# Tuning a minibinder against a krill RGS domain-containing protein

The target is an RGS domain-containing protein from Meganyctiphanes norvegica, possibly a single domain of it, and the binder is a 78-residue minibinder.

Target sequence: MVSKEQRQKWKSSVSSLLNDPFGLQTFREFLEKRKDEAKVQVVLNCIDFYEECEHHKKLKTVEELSNSGKSIYSTYLEELADKEIPAIGESRNESRKVGEKLENQDLPKKDLETLFNGAQENVCQFISDGGTHQAFCRQLNVGNTSVCTLH

Starting binder: ENFEQPLELILYDEKGEIIARLAMRATSATDAIKQALEIQRKLYDLVEENPEIMDQYIEAVARLKEIKKLAEEVLAKQ

Computed backbone of the complex, before any changes:
Amino acid sequence: MVSKEQRQKWKSSVSSLLNDPFGLQTFREFLEKRKDEAKVQVVLNCIDFYEECEHHKKLKTVEELSNSGKSIYSTYLEELADKEIPAIGESRNESRKVGEKLENQDLPKKDLETLFNGAQENVCQFISDGGTHQAFCRQLNVGNTSVCTLH
Amino acid sequence: ENFEQPLELILYDEKGEIIARLAMRATSATDAIKQALEIQRKLYDLVEENPEIMDQYIEAVARLKEIKKLAEEVLAKQ
Repeated sequence: MVSKEQRQKWKSSVSSLLNDPFGLQTFREFLEKRKDEAKVQVVLNCIDFYEECEHHKKLKTVEELSNSGKSIYSTYLEELADKEIPAIGESRNESRKVGEKLENQDLPKKDLETLFNGAQENVCQFISDGGTHQAFCRQLNVGNTSVCTLH
Repeated sequence: ENFEQPLELILYDEKGEIIARLAMRATSATDAIKQALEIQRKLYDLVEENPEIMDQYIEAVARLKEIKKLAEEVLAKQ
């Protein structure tokens, strides 16, 4: 059973939800039951992106960060990438800048570590605006079961 | 190589008025990928000006990604 304190944390923001590994996985499982919709699949891609960016930040060498960054970029941020996340307005410019930074062979380690921070914020905003977080929060109020509350 | 994946996208505002008509009539796999990218860029601009069409944008991009994957499969066999 998820505690009242944990449920309150997850409801407070998408960022709070995704920064908690148990919350992120619980939300993913909620969405997996609905993934026949293209809209839900996009949110699942956003969750995968967020999780990979958190792993990216823990890498220790410039070589590891550069390789990880290029993989994340090609999978999620390139136009029409296989798991493309939405890049609208400022997010579109953010994705282009990430690509340009990855082409810079002299990019400092610190800049590689924070390469995706803006894109992660944009993903949280997209999920917050899209209604899936609100639907998840409604399910949390009814209780934590493996049975989907969607009809 | 011959590649026939016609696409027509018609996007509507909340009143049901047409905002845009976007079409693809590519006849090669390479041209299809190019047109798919050009259409997505136009879709970016439309959503920026009309945030309420986000769901239509998501569905349109899903169709563009399917066309791109089919085109890439054709090119991989050449």

The site centres on a target loop running from Glu79 to Gly89, which presents the acidic Glu79, Asp82 and Glu84 alongside the hydrophobic Leu80 and Ile88. Target helices contribute Ala38, Lys39, Val42, Arg92 and Phe126. The binder meets this surface with two helices, the first through residues 37 to 48 and the second through residues 54 to 68.

All structures and binding outcomes here are computed from models of the complex rather than measured. Each mutant is built from and compared with the reference, the best design so far, beginning with the starting binder. Mutations always belong to the binder.

## 1. Q40R and K65I

When Q40R and K65I are applied, predicted binding strengthens greatly. On the first helix, Gln40 hydrogen-bonds to target Glu84 and the Leu80 backbone, whereas Arg40 forms a salt bridge with Glu84 and still rests against Leu80. On the second, Ile65 gives up lysine's hydrogen bond to the target Asp82 backbone and lies against both Leu80 and Asp82.

A charge pair and a branched hydrophobic side chain both plausibly suit this loop, but the credit cannot be divided. This mutant becomes the reference.

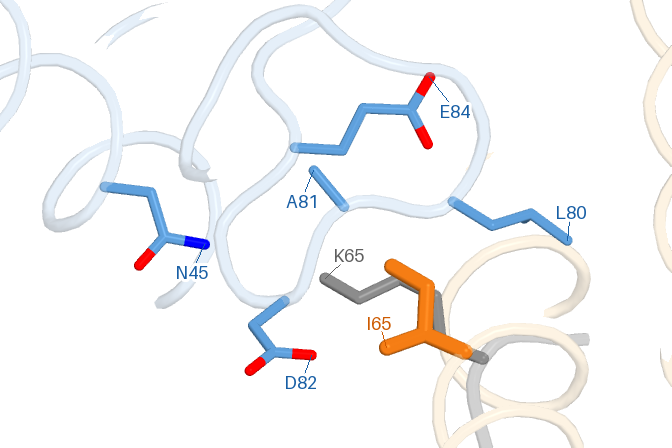
K65I near target Leu80, Asp82 and Glu84, with the old side chain gray, the new one orange and target residues blue. In every panel, a dashed line is a polar contact in that particular model; some don't hold up in repeat predictions, and the text doesn't count them.

## 2. A36D and E59K

The expected consequence of A36D and E59K is much weaker binding. Ala36, on the first helix, only grazes target Leu80, and Glu59, on the second, sits against target Ala38. The mutant has no reliable modelled pose, so its contacts cannot be read. An acid beside a leucine in an acidic loop could be unfavorable, as could a lysine near target Lys39, but these are guesses. The reference stands.

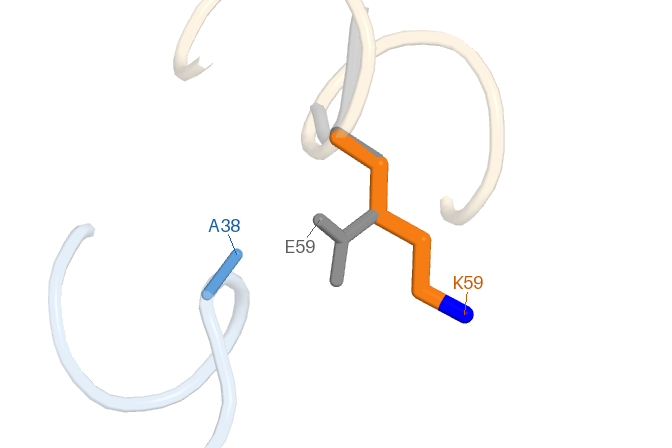
E59K beside target Ala38, with the mutant laid onto the reference's pose.

## 3. R40M

The R40M mutant is predicted to be a weaker binder than the reference. Methionine keeps the contact with target Leu80 but cannot form the salt bridge to Glu84. Binder Tyr44 regains a hydrogen bond to Glu84, evidently without making up the loss. This single mutation suggests that the charge at position 40 matters beyond the side chain's length. Arg40 stays.

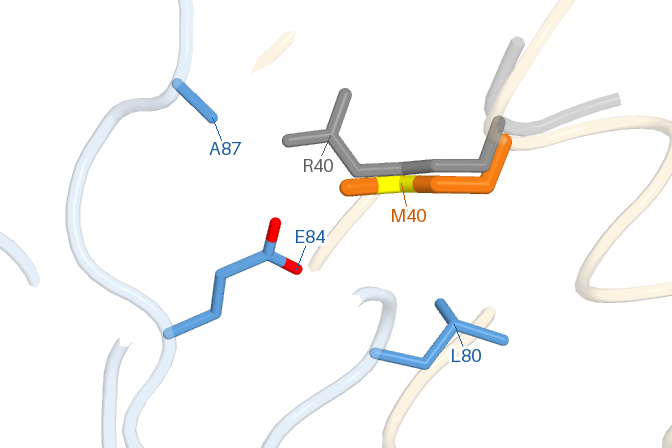
R40M with target Leu80, Glu84 and Ala87.

## 4. Y44S

For the Y44S mutant, predicted binding improves. Tyr44, on the first helix, spreads across target Glu79, Ala87 and Arg92, while serine touches only Arg92. One turn along, however, binder Glu48 gains a salt bridge to Arg92 and contact with target Gly89. A like-charge encounter between binder Glu72 and target Asp82 also disappears.

The ring may have been crowding the interface, so that removing it lets the helix settle. Y44S joins the reference.

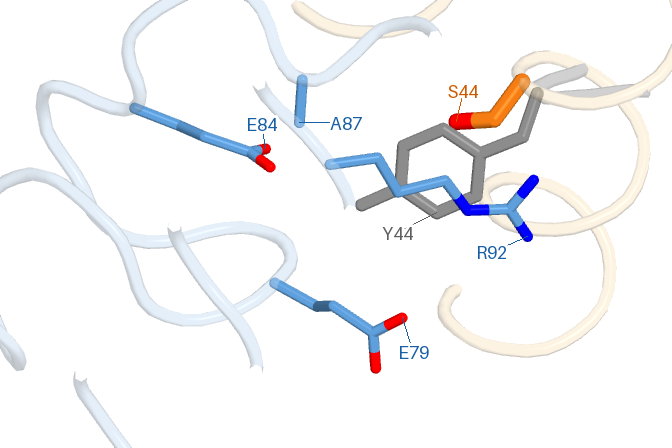
Y44S among target Glu79, Glu84, Ala87 and Arg92.

## 5. E48S and I65L

In the mutant carrying E48S and I65L, the modelled interaction is weakened. Ser48 preserves the hydrogen bond to the target Gly89 backbone but loses glutamate's packing against Ile88 and Gly89 and its salt bridge to Arg92. Leu65 still meets target Asp82 but no longer Leu80. Either loss could be responsible, and neither mutation is kept.

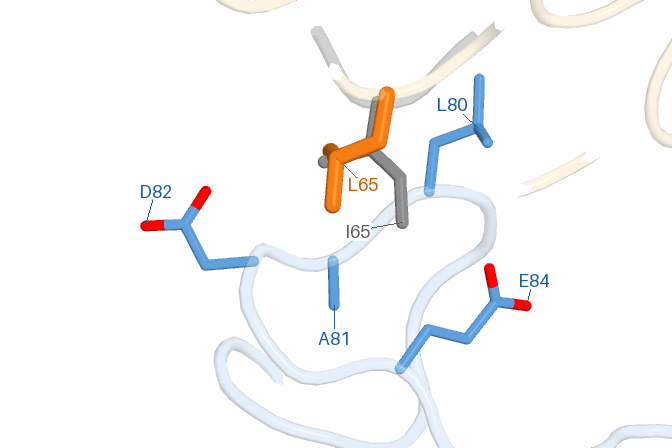
I65L near target Leu80, Ala81, Asp82 and Glu84.

## 6. E4P

Against the reference, E4P ranks about equally for predicted binding. Position 4 lies in a binder loop, where neither residue makes lasting contact with the target. Binder Ile58 picks up a contact with target Val42, to no evident benefit. The reference is unchanged.

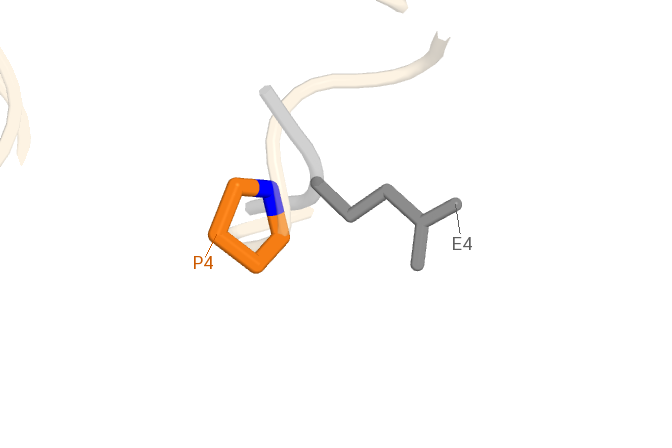
E4P, with no target residue close enough to draw.

## 7. A36M

When A36M is applied, binding should stay about the same. The longer methionine brushes target Leu80 as lightly as alanine does, suggesting that this position sits at the rim of the interface. Elsewhere, binder Ile58 reaches target Val42 and Phe126, while binder Glu72 again approaches the like-charged Asp82. Ala36 stays.

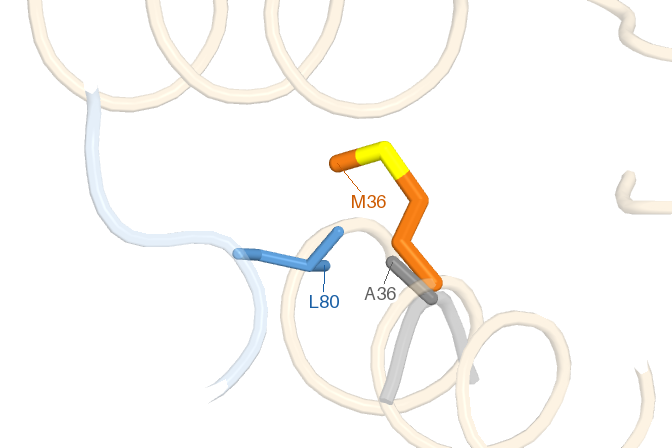
A36M beside target Leu80.

## 8. K68H

The predicted consequence of K68H is essentially preserved binding. Lys68, on the second helix, leans on target Leu80 and hydrogen-bonds to its backbone. Histidine retains only the packing, and binder Leu64 also loses touch with Leu80. The hydrogen bond therefore seems dispensable, but with no gain the reference keeps Lys68.

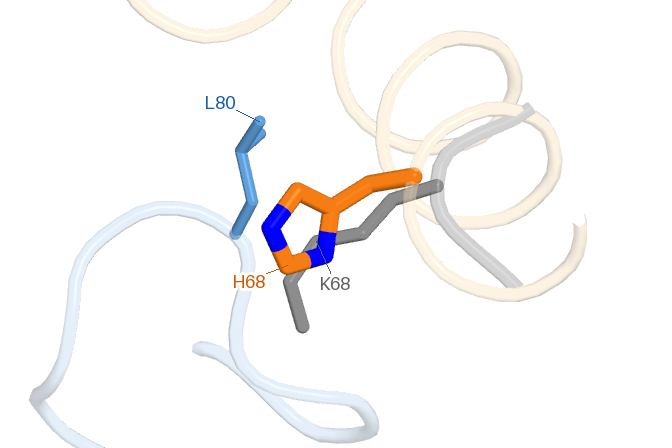
K68H beside target Leu80.

## 9. E48Y and K69N

The mutant with E48Y and K69N is predicted to be neither clearly stronger nor weaker. Tyr48 covers target Ile88 and Gly89 but lacks glutamate's backbone hydrogen bond and its salt bridge to Arg92. On the second helix, Asn69 replaces lysine's packing against target Asp82 with a hydrogen bond, and binder Ser44 gains a hydrogen bond to the target Ala87 backbone.

Set beside mutant 5, this hints that covering Ile88 matters more at position 48 than charge does, though both mutants carry a second mutation. Neither change is adopted.

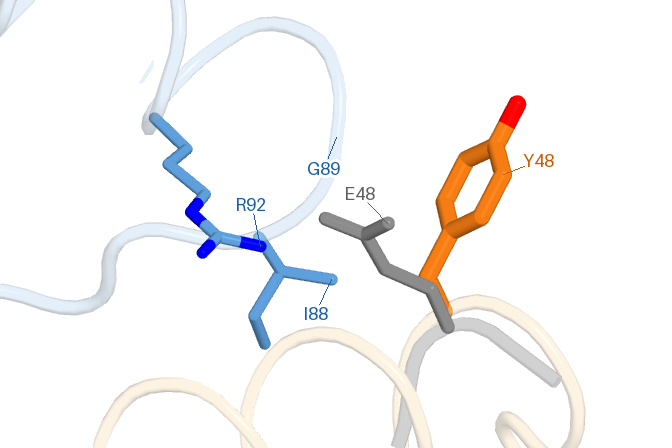
E48Y with target Ile88, Gly89 and Arg92.

## 10. R41Q

For R41Q, binding probably persists about unchanged. Arg41, on the first helix, lies along target Glu79 and forms a salt bridge with it. Glutamine keeps the packing and substitutes a hydrogen bond, which appears to be enough. Unlike methionine at position 40, this neutral replacement still offers the acid a polar partner. The reference retains Arg41.

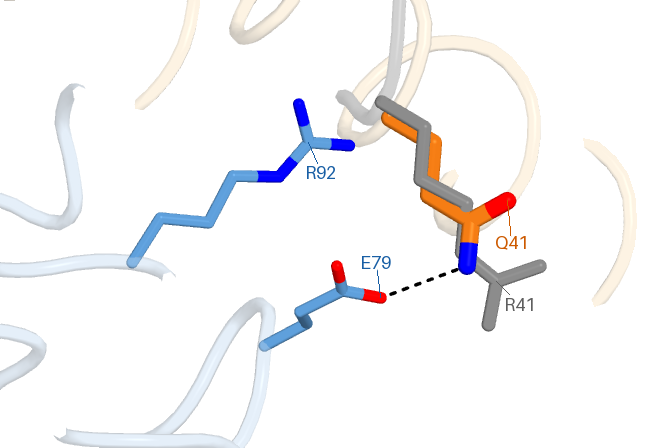
R41Q near target Glu79 and Arg92.

## 11. A36V and I65Y

With A36V and I65Y, the predicted interaction is weakened. Val36 makes fuller contact with target Leu80 than alanine does. Tyr65 touches and hydrogen-bonds to target Asp82 but leaves Leu80, and binder Lys69 loses its contact with Asp82. Because position 36 tolerates methionine, the bulky tyrosine is the likelier cause, though it is not tested alone. Both mutations are dropped.

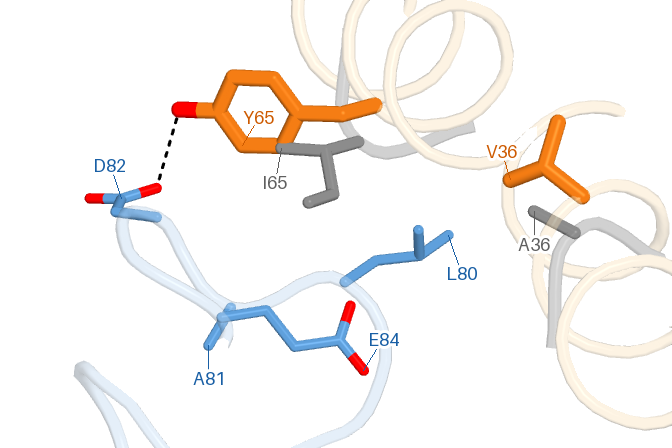
I65Y and A36V with target Leu80, Ala81, Asp82 and Glu84.

## 12. Y57W and I65M

Compared with the reference, the mutant with Y57W and I65M ranks far lower for predicted binding. On the second helix, Trp57 keeps tyrosine's contact with target Ile88 and adds Pro86. Met65 keeps target Leu80 and Asp82 and adds Ala81, while binder Lys69 parts from Asp82. These contacts do not explain so large a drop, and they show that touching more of the target need not help. The reference stands.

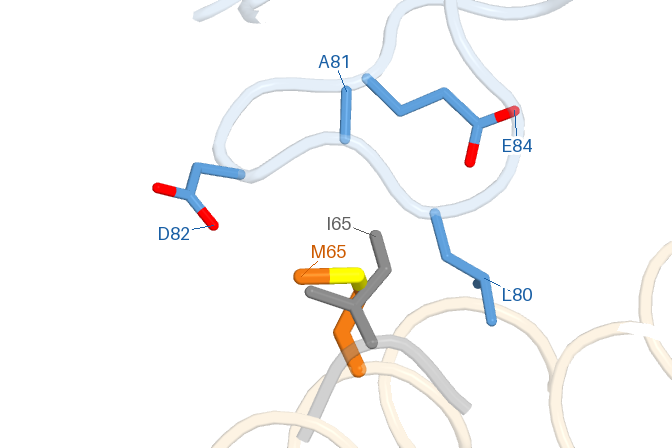
I65M near target Leu80, Ala81, Asp82 and Glu84.

## 13. V47A

When V47A is applied, binding should strengthen. Valine and alanine at this first-helix position both contact target Ile88. With the smaller residue, binder Ser44 and Tyr57 each gain a hydrogen bond to the target Ala87 backbone, and binder Ile58 reaches target Val42.

As with Y44S, trimming a side chain may let the loop nestle closer, and alanine also favors a helix more than valine does. V47A is carried into the reference.

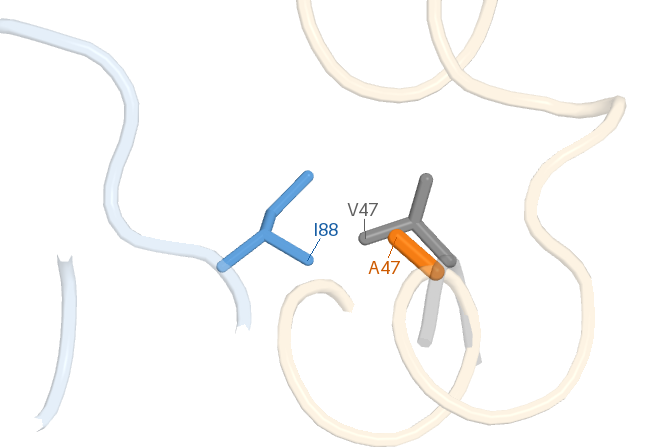
V47A beside target Ile88.

## 14. I18V and S28T

The expected consequence of I18V and S28T is little change in binding. Both are conservative swaps in binder loops, and neither position holds a steady contact with the target before or after. They are not kept.

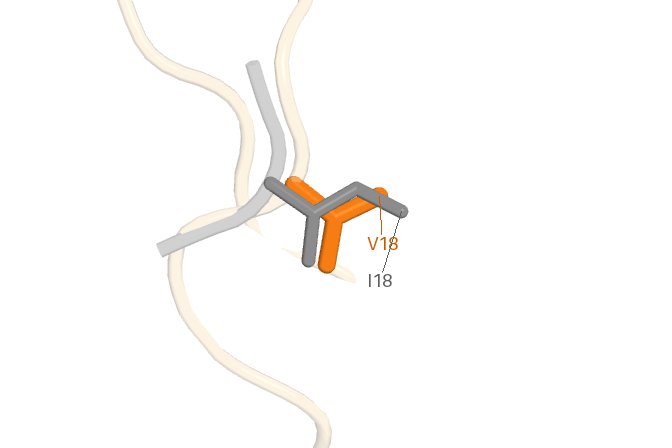
I18V, with no target residue near enough to show.

## 15. I65M and K69Q

The mutant with I65M and K69Q is the weaker predicted binder. Here Met65 touches target Asp82 but not Leu80. Lys69 forms a salt bridge with Asp82 in the reference, whereas Gln69 makes no lasting contact. Farther along the helix, binder Tyr57 loses its hydrogen bond to target Ala87, and binder Ile58 leaves Val42 and Phe126. The second helix seems to sit less snugly, although neither mutation can be singled out. The reference stands.

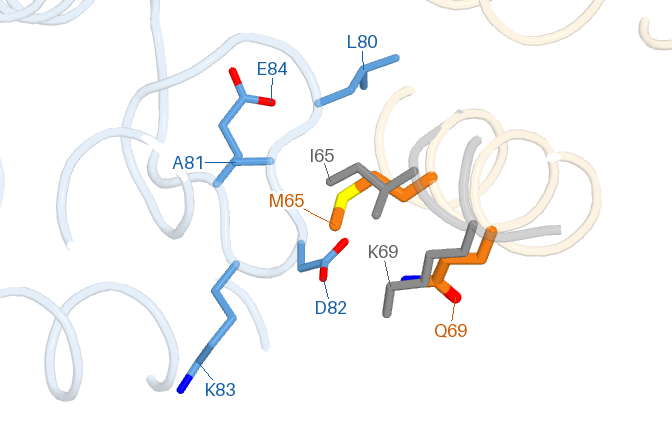
I65M and K69Q along target residues Leu80 to Glu84.

## 16. K69H

For K69H, predicted binding remains about the same. Histidine stays against target Asp82 and exchanges lysine's salt bridge for a hydrogen bond. Together with the asparagine in mutant 9, this suggests that a polar contact can stand in for the charge. Lys69 stays.

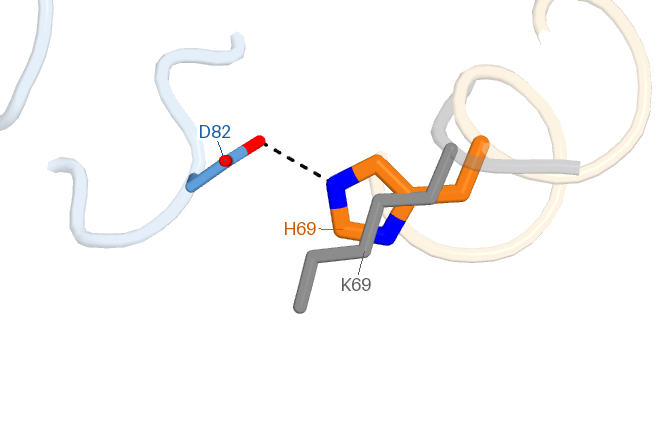
K69H beside target Asp82.

## 17. E4P

With E4P, now made in a reference that includes V47A, the modelled interaction is roughly preserved. As in mutant 6, neither glutamate nor proline engages the target from this loop. The mutation is not kept.

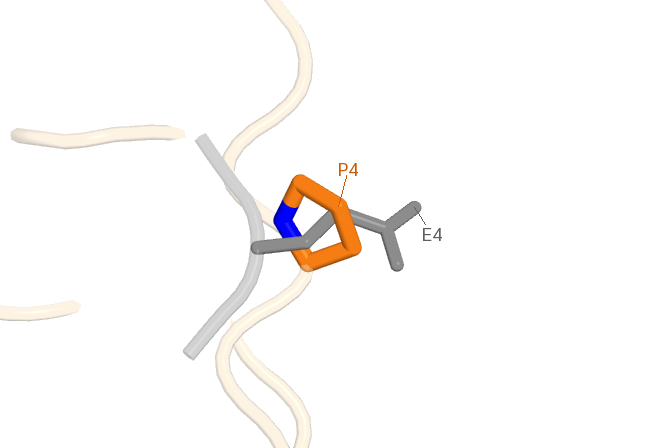
E4P, with no target residue within drawing range.

## The final design

The best design overall is mutant 13, carrying Q40R, Y44S, V47A and K65I. Its predicted binding is far better than that of the starting binder, and its interface is modelled with confidence.

Final binder: ENFEQPLELILYDEKGEIIARLAMRATSATDAIKQALEIRRKLSDLAEENPEIMDQYIEAVARLIEIKKLAEEVLAKQ

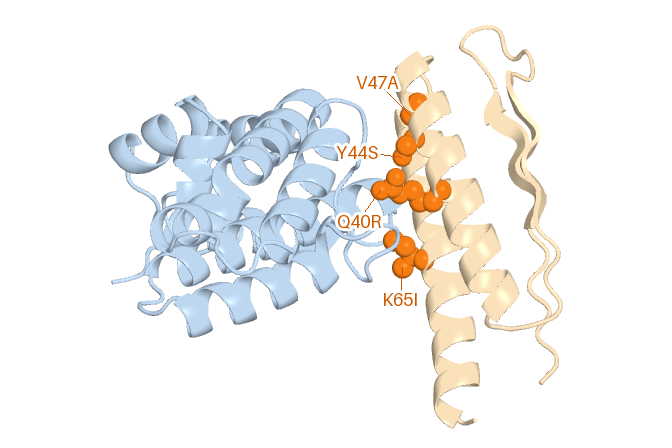
The final complex, with the target pale blue, the binder pale orange and side chains that differ from the start as orange spheres.

## What this target wants from a binder

The predictions favor a binder that surrounds target Leu80 with nonpolar surface while answering the nearby acids. Binder Leu37, Arg40, Leu64, Ile65 and Lys68 provide that surface. Position 40 does best with arginine, which also pairs with target Glu84. Binder positions 41 and 69, facing Glu79 and Asp82, accept either a positive residue or a hydrogen-bonding one that reaches the acid. Isoleucine is the favored choice at 65, since every mutant replacing it fares worse in the models, though always alongside another mutation.

Near target Ala87 and Ile88, the predictions favor small residues, with serine at binder position 44 and alanine at 47. Binder Tyr57 and a sizeable residue at 48, such as glutamate or tyrosine, cover Ile88. The final model also pairs binder Asp45 with target Arg92 and binder Asp55 with target Lys39, and sets binder Ile58 against Ala38, Val42 and Phe126, but these binder positions are untested.

The models argue against bulk at 44 and 47, methionine at 40, and the combinations A36D with E59K and Y57W with I65M. The loop mutations tried away from the interface bring no predicted gain.